The target was an acyl carrier protein from Streptomyces.

Target sequence: MPHYRAKEDHREMQPMSDCYEALAYQLTHSFSIPRKKITPSATLDDVGLDSLGVVELFLSLQEIWGIPLDEGQVTPSLTIAQTATLIEKQLTAARGDTAP

Starting nanobody, numbered sequentially along the chain: QVQLQESGGGLVMTGGSLRLSCAVSGRTYLKYNVAWFRQAPGKEREFVSGMLWVRGTTYSADSVKDRFTISRDKTKNTVYLQMNSLKPEDTAVYYCAASLPFLPSGITDLSDMKYWGQGTQVTVSS

Structure prediction before any mutation:
């Protein structure tokens, strides 16, 4: 579990969103990625997802999580924070239109 | 990111019924999975019944599965536990709890719960 420690007085650091934490959970449990490698600034390829792993993540988000995503929106260059933001954006924007 | 508030507890005679409510507020677009746990005096908190929000799949402990039914009202973001044929051994504080959103399982274990309500007492008398 994360150790929140304010070693430097950065009070502007915010807790991770539950969407980020749910994504981190899936990366650790479905993709066997050590939790310590999962940071907001790490990219999907930094934590070890190859092209197949990214496709598997996309399909999981689309099918299992029920998130309306287009092919190619989840790419290896996204950070984990960016991926979580994409997910929340799609959830709040979905009003019967799954593709712009 | 969400808050949980239970209601509906009280005193009831053996064989009676109660319906508990768990109102979920906050970032409900995240579709948290919700479960009920209970804790009797001197005992550990135990799973009662839970629901995977996205799929609507429900799970119940064997001791209650024929008597308790979990359901939801999506428009009110509220989960219900209908408890029928109550027995004195059902006496406990009942808690609703939420796990991380979107997970396809993992709602029967205390360690998976991130948010807890304050609890509502259910007392079943002879």
């Amino acid at each position: 579990m994360p150790h929140y420690r304010a070693k430097e007085d950065h009070r502007e650091m915010q807790p991770m969103s539950d969407c980020y934490e749910a994504l981190a959970y899936q990366l650790t449990h479905s993709f066997s990625i050590p939790r310590k490698k999962i940071t907001p600034s790490a990219t999907l390829d930094d934590v070890g997802l190859d092209s197949l792993g990214v496709v598997e993540l996309f399909l999981s988000l689309q099918e299992i999580w029920g998130i309306p995503l287009d092919e190619g929106q989840v790419t290896p260059s996204l950070t984990i924070a960016q991926t979580a933001t994409l997910i929340e954006k799609q959830l709040t924007a979905a009003r019967g239109d799954t593709a712009p | 990111q969400v808050q949980l508030q239970e209601s509906g507890g009280g005193l009831v005679m053996t064989g009676g019924s109660l319906r508990l409510s768990c109102a979920v507020s906050g970032r409900t677009y995240l579709k948290y999975n919700v479960a009920w746990f209970r804790q009797a005096p001197g005992k550990e908190r135990e799973f009662v019944s839970g629901m995977l929000w996205v799929r609507g799949t429900t799970y119940s402990a064997d001791s209650v599965k024929d008597r308790f039914t979990i359901s939801r009202d999506k428009t009110k973001n509220t989960v219900y536990l209908q408890m029928n044929s109550l027995k004195p051994e059902d006496t406990a504080v009942y808690y609703c709890a939420a796990s991380l959103p979107f997970l396809p399982s993992g709602i029967t274990d205390l360690s998976d719960m991130k948010y807890w309500g304050q609890g509502t007492q259910v007392t079943v008398s002879s």

The structures and outcomes described here are predictions from modelling, and none has been measured experimentally.

The first trial evaluated L103Y, which was predicted to help binding. In CDR3, Leu103 had rested against the target's helical Tyr25, and the new tyrosine did the same. The binder also shifted: its Leu30 and Lys31 gained hydrogen bonds to the target's Trp65, while its Phe102 left Trp65 for Tyr25. The benefit may have come from this rearrangement as much as from the new ring. The variant became the current lead.

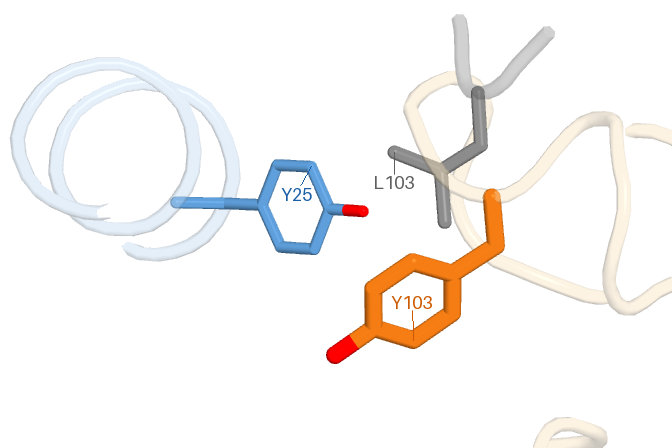
L103Y beside the target's Tyr25, with the old binder laid onto the new pose, the old side chain gray, the new one orange and target residues blue. Dashes in these pictures mark polar contacts in a single prediction; the description keeps to bonds found in a majority of the models.

Variant L110P showed essentially no change in predicted affinity. Neither leucine nor proline at this CDR3 position made lasting contact with the target, which probably explains why so different a residue was tolerated. The edit was not kept.

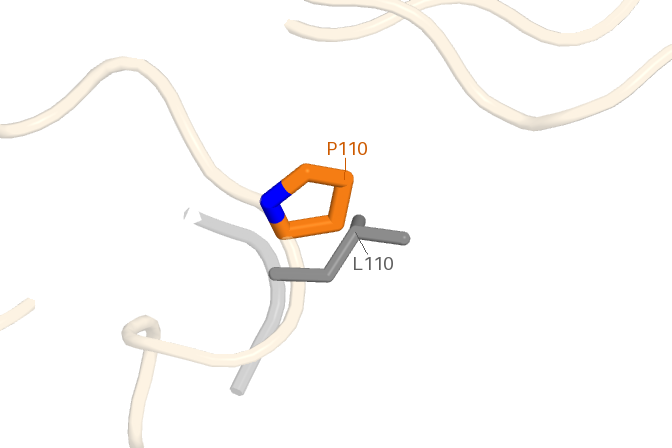
L110P, with no target residue near enough to be drawn.

After Y29S, the binder was expected to bind far more loosely. Tyr29, in CDR1, had hydrogen-bonded to the target's Glu88 and lain against both Glu88 and Leu91. Serine kept only the Leu91 contact. It too has a hydroxyl, but apparently lacked the reach and surface that the aromatic ring provided. Tyr29 stayed.

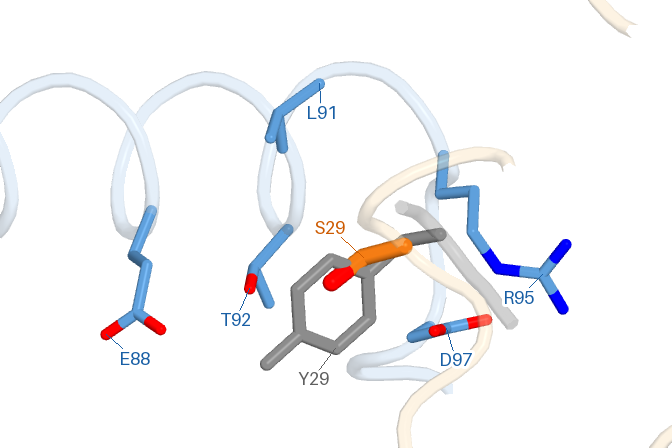
Y29S with the target's Glu88, Leu91, Thr92, Arg95 and Asp97.

The combination of K31V, L100P and S105R was predicted to fall far below the current lead, and no reliable binding arrangement emerged. In the lead, Lys31 of CDR1 lay against the target's Trp65 and hydrogen-bonded to its backbone. In CDR3, Leu100 touched the target's Asp18 and Glu21, while Ser105 had no regular partner. Valine has no side-chain hydrogen bond donor and proline constrains a loop, but the loss could not be assigned to one edit. All three were discarded.

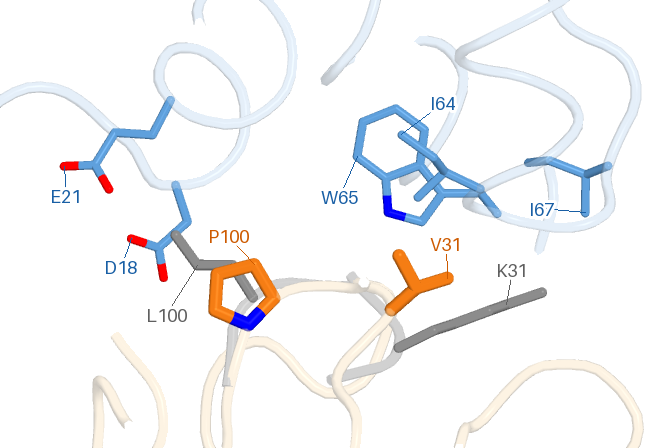
K31V and L100P laid onto the earlier design's pose, with the target's Asp18, Glu21, Ile64, Trp65 and Ile67.

Together, Y29N, K31I and S111W greatly hindered predicted binding, leaving the binder's placement uncertain. The two CDR1 edits replaced the residues that hydrogen-bonded to the target's Glu88 and Trp65, whereas Ser111 in CDR3 had made no persistent contact. Disturbing both CDR1 contacts was a plausible cause, although the bulky tryptophan could also have contributed. The lead was unchanged.

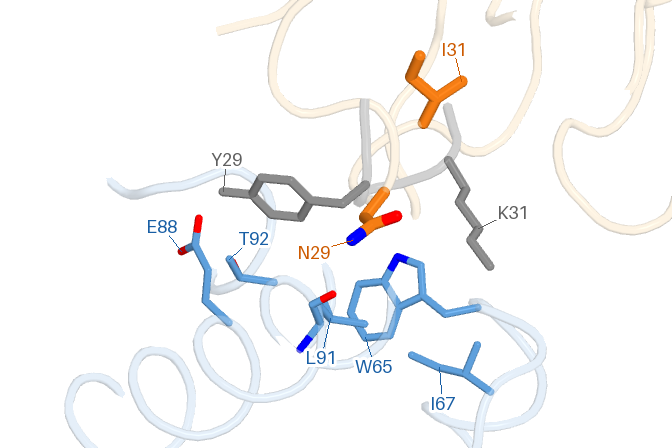
Y29N and K31I laid onto the earlier design's pose, with the target's Trp65, Ile67, Glu88, Leu91 and Thr92.

The next trial evaluated F102G, which helped binding in the model. Phe102 of CDR3 had pressed against the target's Glu21, Ala22, Tyr25 and Ile64, while glycine only grazed Tyr25, Gln26 and Ile64. Lost packing could not by itself explain a gain. The binder changed position, however, which suggested that removing the ring, or freeing the backbone, let the loop settle more comfortably. This variant, carrying Gly102 and Tyr103, became the current lead.

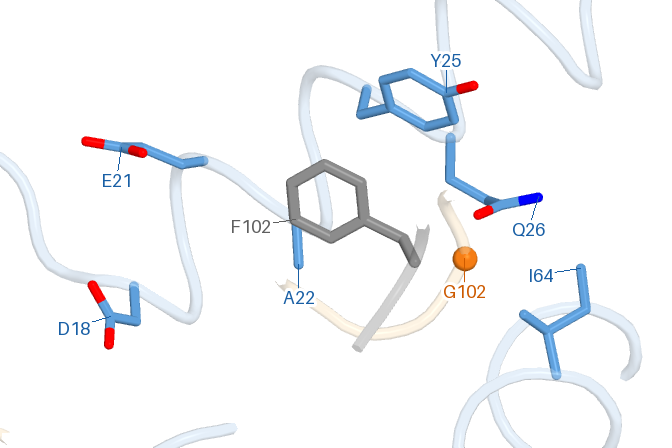
F102G with the target's Asp18, Glu21, Ala22, Tyr25, Gln26 and Ile64.

Variant L52N left predicted affinity about where it was. This CDR2 position had no consistent contact with the target as either leucine or asparagine, so exchanging a hydrophobic side chain for a polar one seemed to matter little. The lead retained Leu52.

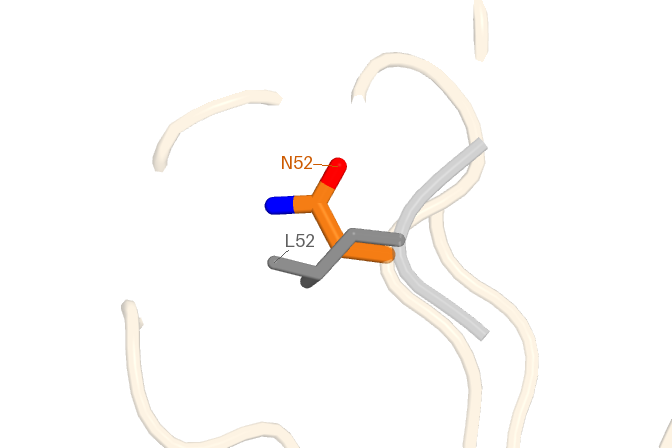
L52N, with no target residue close enough to appear.

With Y115N, the binder was predicted to hold the target much more weakly. Tyr115 of CDR3 had both packed against and hydrogen-bonded to the target's Asp18, and the shorter asparagine did neither. The binder moved, and its Lys114 lost its packing and salt bridge with Asp18 as well. New contacts from binder Lys31 to target Leu91 and from binder Asp112 to target Tyr25 evidently did not compensate. Tyr115, which seemed to secure more than its own hydrogen bond, was retained.

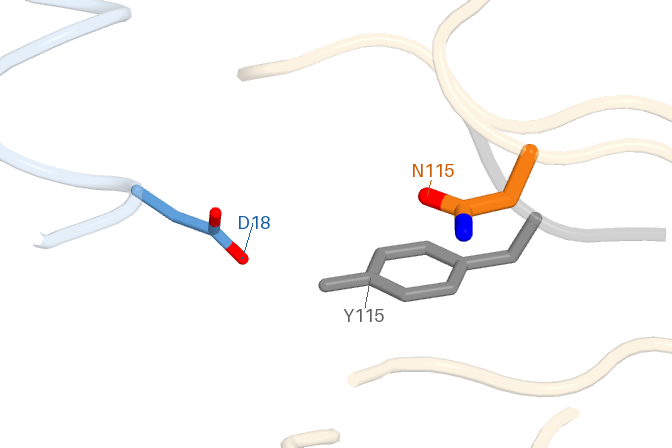
Y115N with the target's Asp18.

Modelling placed G102W far below the current lead. Where glycine had scarcely met the target, tryptophan lay against its Glu21, Ala22 and Tyr25, and the binder's Thr28 gained a hydrogen bond to the target's Arg95. The added contacts did not account for the loss. A large ring may have crowded the loop against the target's helix, or the loop may have needed glycine's flexibility. The edit was dropped.

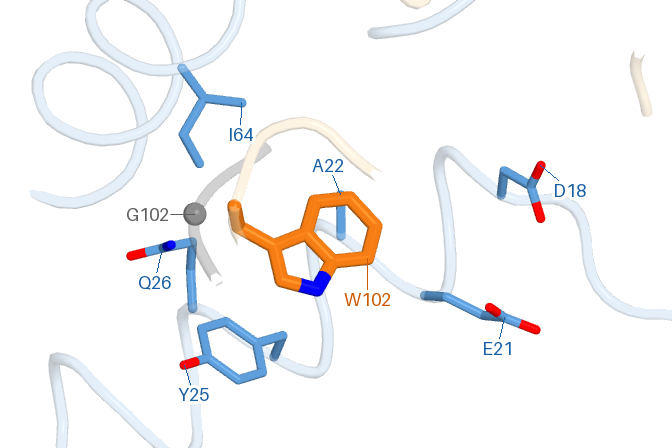
G102W with the target's Asp18, Glu21, Ala22, Tyr25, Gln26 and Ile64.

For this binder, G102Y hindered predicted binding. The new tyrosine packed against the target's Tyr25, but the binder's Tyr103 lost its own hold on that ring, gaining a backbone hydrogen bond to the target's Gln26 instead. The side chain at 102 thus appeared to displace its neighbor, and glycine was kept.

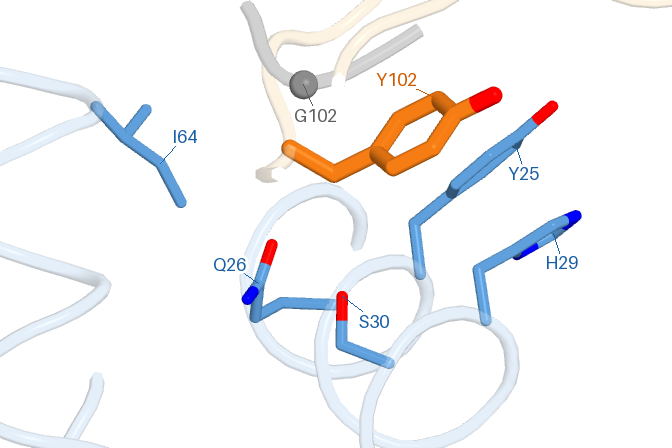
G102Y with the target's Tyr25, Gln26, His29, Ser30 and Ile64.

T28Y, P101R and Y103W were evaluated together and were predicted to hurt binding severely, with no dependable model of the complex. Thr28 in CDR1 had lacked a stable contact, but in CDR3, Pro101 had rested on the target's Trp65 and Tyr103 on its Tyr25. A long, charged arginine may have been a poor substitute for a compact proline against an aromatic ring, though the three effects could not be separated. None was carried forward.

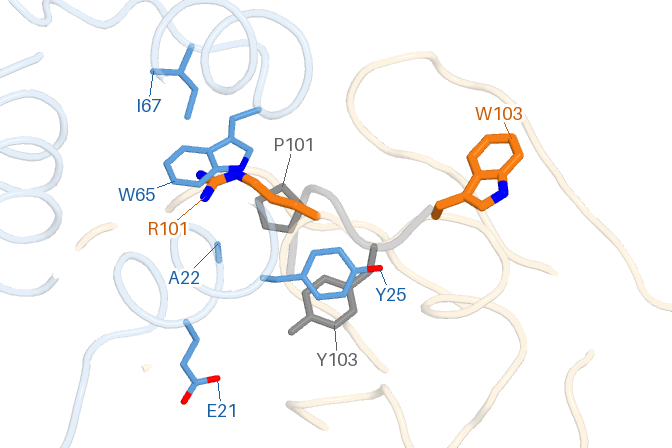
P101R and Y103W laid onto the earlier design's pose, with the target's Glu21, Ala22, Tyr25, Trp65 and Ile67.

Variant G102L showed a loss in computed affinity. Leucine reached the target's Ala22 and Tyr25, and once again the binder's Tyr103 lost contact with Tyr25. Since an aliphatic side chain had also fared worse than glycine, the difficulty seemed to be bulk or backbone freedom rather than aromatic character. Gly102 remained.

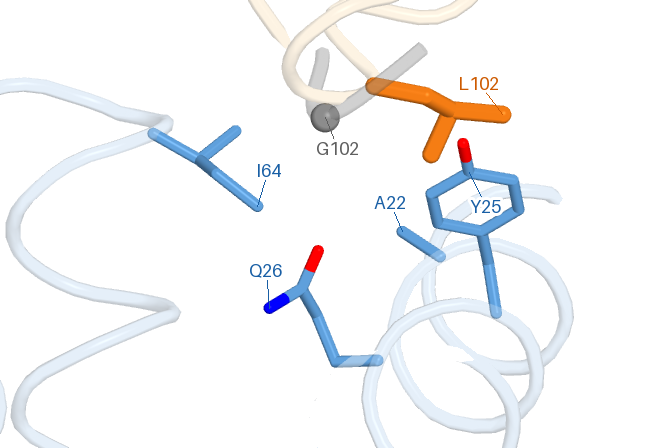
G102L with the target's Ala22, Tyr25, Gln26 and Ile64.

After Y29K, L30S and Y115L, the binder was expected to bind far more loosely, and it could not be placed with confidence. In the lead, Tyr29 hydrogen-bonded to the target's Glu88 and touched Thr92, Leu30 brushed the target's Asp18, Cys19, Trp65 and Leu91, and Tyr115 hydrogen-bonded to Asp18. The result fitted the earlier losses on replacing either tyrosine alone, but isolated nothing about Leu30. The set was rejected.

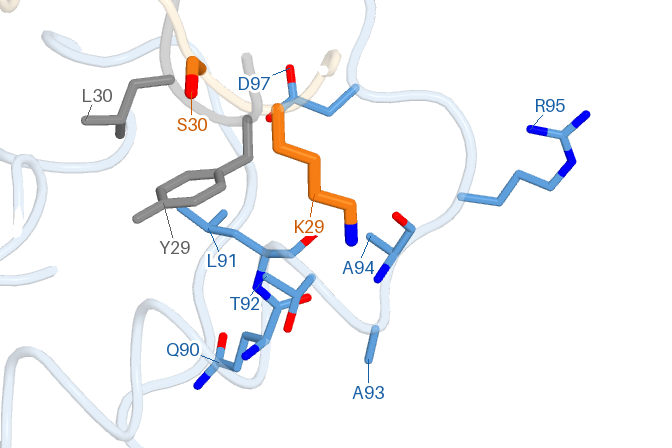
Y29K and L30S laid onto the earlier design's pose, with the target's Gln90 through Arg95 and Asp97.

Prediction put L100D far below the current lead, with no convincing bound arrangement. Leu100 had lain against the target's Asp18 and Glu21. Aspartate removed that nonpolar surface and would have brought a negative charge beside two acidic residues, so repulsion and lost packing were both reasonable explanations. Leu100 was kept.

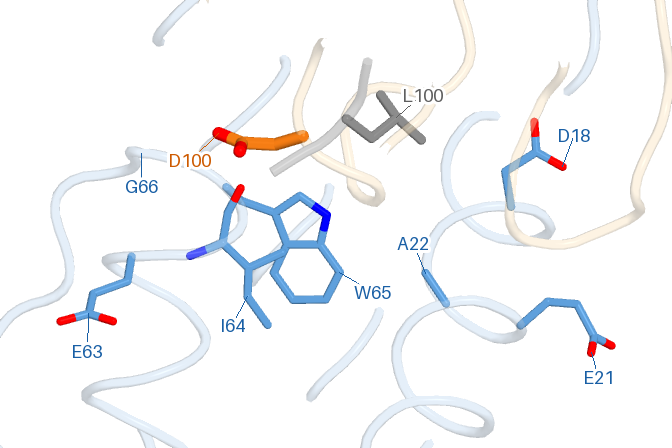
L100D with the target's Asp18, Glu21, Ala22, Glu63, Ile64, Trp65 and Gly66.

In the model, L30F strongly hindered binding. Leucine at this CDR1 position had only lightly touched the target's Asp18, Cys19, Trp65 and Leu91. Phenylalanine packed against the same residues, but the binder shifted. The ring may have been too large for the space, gaining local contact at the expense of the overall fit. The lead kept Leu30.

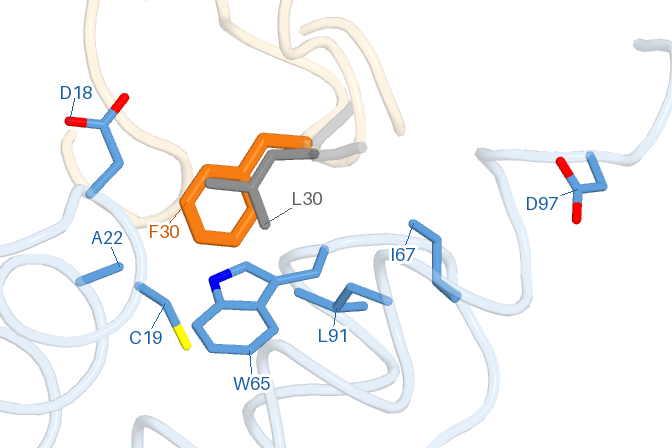
L30F with the target's Asp18, Cys19, Ala22, Trp65, Ile67, Leu91 and Asp97.

Another trial evaluated L100F, G102F and Y103L, which together were predicted to hurt binding greatly. Phe100 added the target's Ala22 to the Asp18 and Glu21 contacts of leucine, Phe102 took up the target's Tyr25, and Leu103 lay against the target's Ile64 instead. New contacts formed elsewhere with the target's Tyr25, Trp65 and Leu91. However, binder Tyr29 lost its hydrogen bond to Glu88, binder Tyr32 its packing on Asp18, and binder Val54 its packing on Trp65. Bulk at 102 was a suspect, given the single edits there, but not an established cause. The variant was set aside.

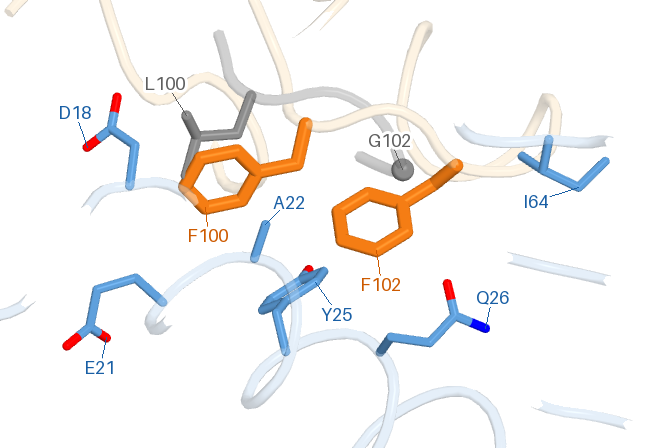
L100F and G102F with the target's Asp18, Glu21, Ala22, Tyr25, Gln26 and Ile64.

The variant combining R27K, L52N and Y103L showed a gain in predicted affinity. In CDR1, Arg27 had formed a salt bridge with the target's Glu88 in the starting design but had no steady partner in the current lead, and lysine restored that pairing. Asn52 still made no lasting contact, and Leu103 packed on the target's Tyr25 as tyrosine had. L52N had been neutral alone, which pointed toward the other two edits without distinguishing between them. All three entered the new lead.

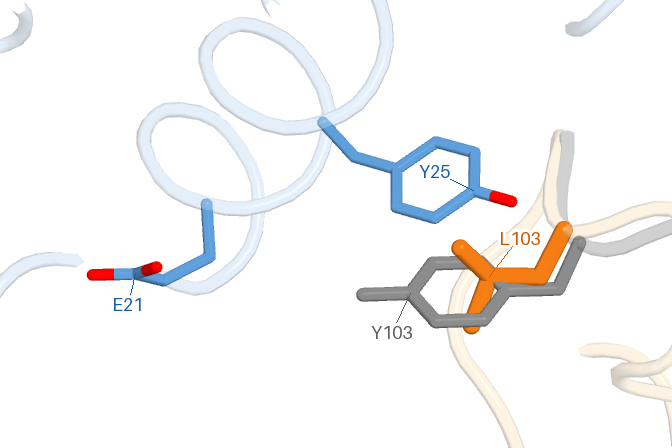
Y103L with the target's Glu21 and Tyr25.

After Y32W, L100G and P101G, the binder was expected to bind much more weakly, and its position became uncertain. Tyr32 of CDR1 had hydrogen-bonded to the target's Asp18, Leu100 had packed on Asp18 and Glu21, and Pro101 on the target's Ile64 and Trp65. The edits removed a hydroxyl and two packing side chains, and probably left CDR3 very flexible with three consecutive glycines. Any of these changes could have mattered, and none was kept.

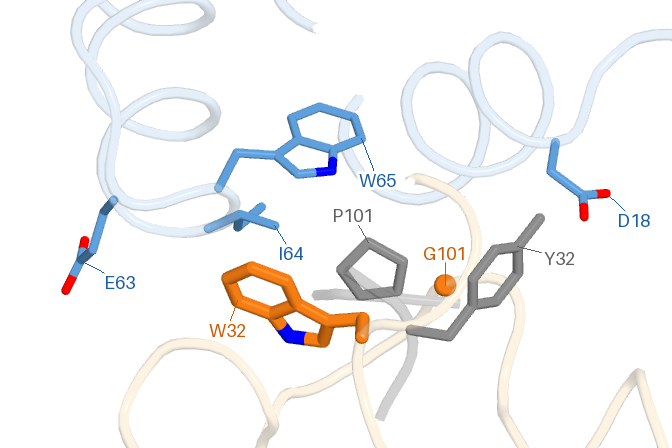
Y32W and P101G laid onto the earlier design's pose, with the target's Asp18, Glu63, Ile64 and Trp65.

Modelling placed the combination of P101I, G102A and L103V far below the current lead, without a trustworthy bound arrangement. In the lead, Pro101 lay against the target's Ile64 and Trp65, the Gly102 backbone hydrogen-bonded to the target's Gln26, and Leu103 met the target's Tyr25. The replacements were all nonpolar, suggesting that this stretch depended on shape as well as hydrophobicity, although no single edit could be blamed. The lead stood.

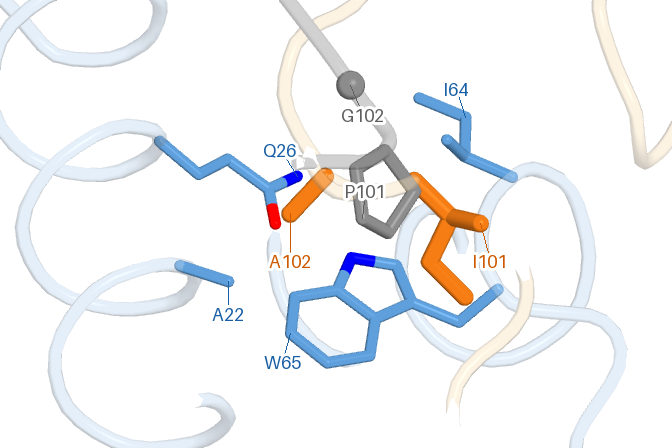
G102A and P101I with the target's Ala22, Gln26, Ile64 and Trp65.

The best design overall was the lead produced by R27K, L52N and Y103L, and it was predicted, with a confidently modelled interface, to bind far better than the starting nanobody. It differed from the start by R27K, L52N and F102G, since position 103 had returned to leucine.

Final sequence: QVQLQESGGGLVMTGGSLRLSCAVSGKTYLKYNVAWFRQAPGKEREFVSGMNWVRGTTYSADSVKDRFTISRDKTKNTVYLQMNSLKPEDTAVYYCAASLPGLPSGITDLSDMKYWGQGTQVTVSS

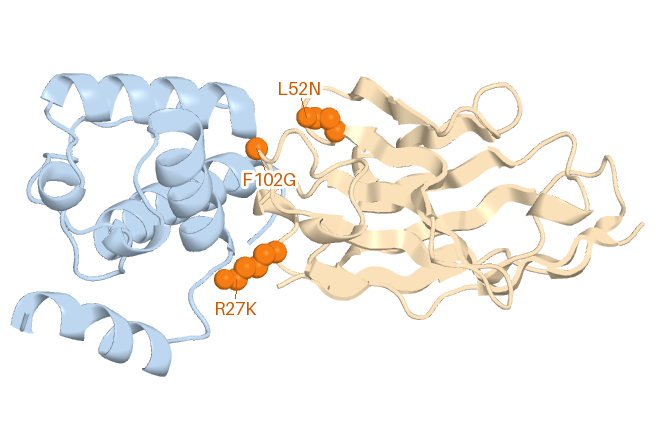
The whole final complex, with the target pale blue, the binder pale orange and the side chains that differ from the start as orange spheres.

The predictions favored a binder that surrounded the target's Asp18 and also engaged its Glu88. Around Asp18, the binder supplied hydrogen bonds from Tyr32 and Tyr115, a salt bridge from Lys114, nonpolar packing from Leu100 and further contact from framework Gln1. At Glu88, it supplied the positive charge of Lys27 and the hydroxyl of Tyr29, whose side chain also lay against the target's Leu91 and Arg95. Single edits gave the clearest support to tyrosine at binder positions 29 and 115 and to leucine over aspartate at 100.

The target's Trp65 was met by the binder's Lys31, Val54 and Pro101 and by the backbone of Leu30, and the target's Tyr25 by the binder's Leu103 and Pro104. Either leucine or tyrosine could serve at binder position 103, whereas 102 did best as glycine, its backbone bonded to the target's Gln26. Binder positions 52 and 110 tolerated the changes tried. The predictions argued against shortening the tyrosines at 29 and 115, placing an acid at 100, or adding bulk at 30 or 102, even where a larger side chain made more contact.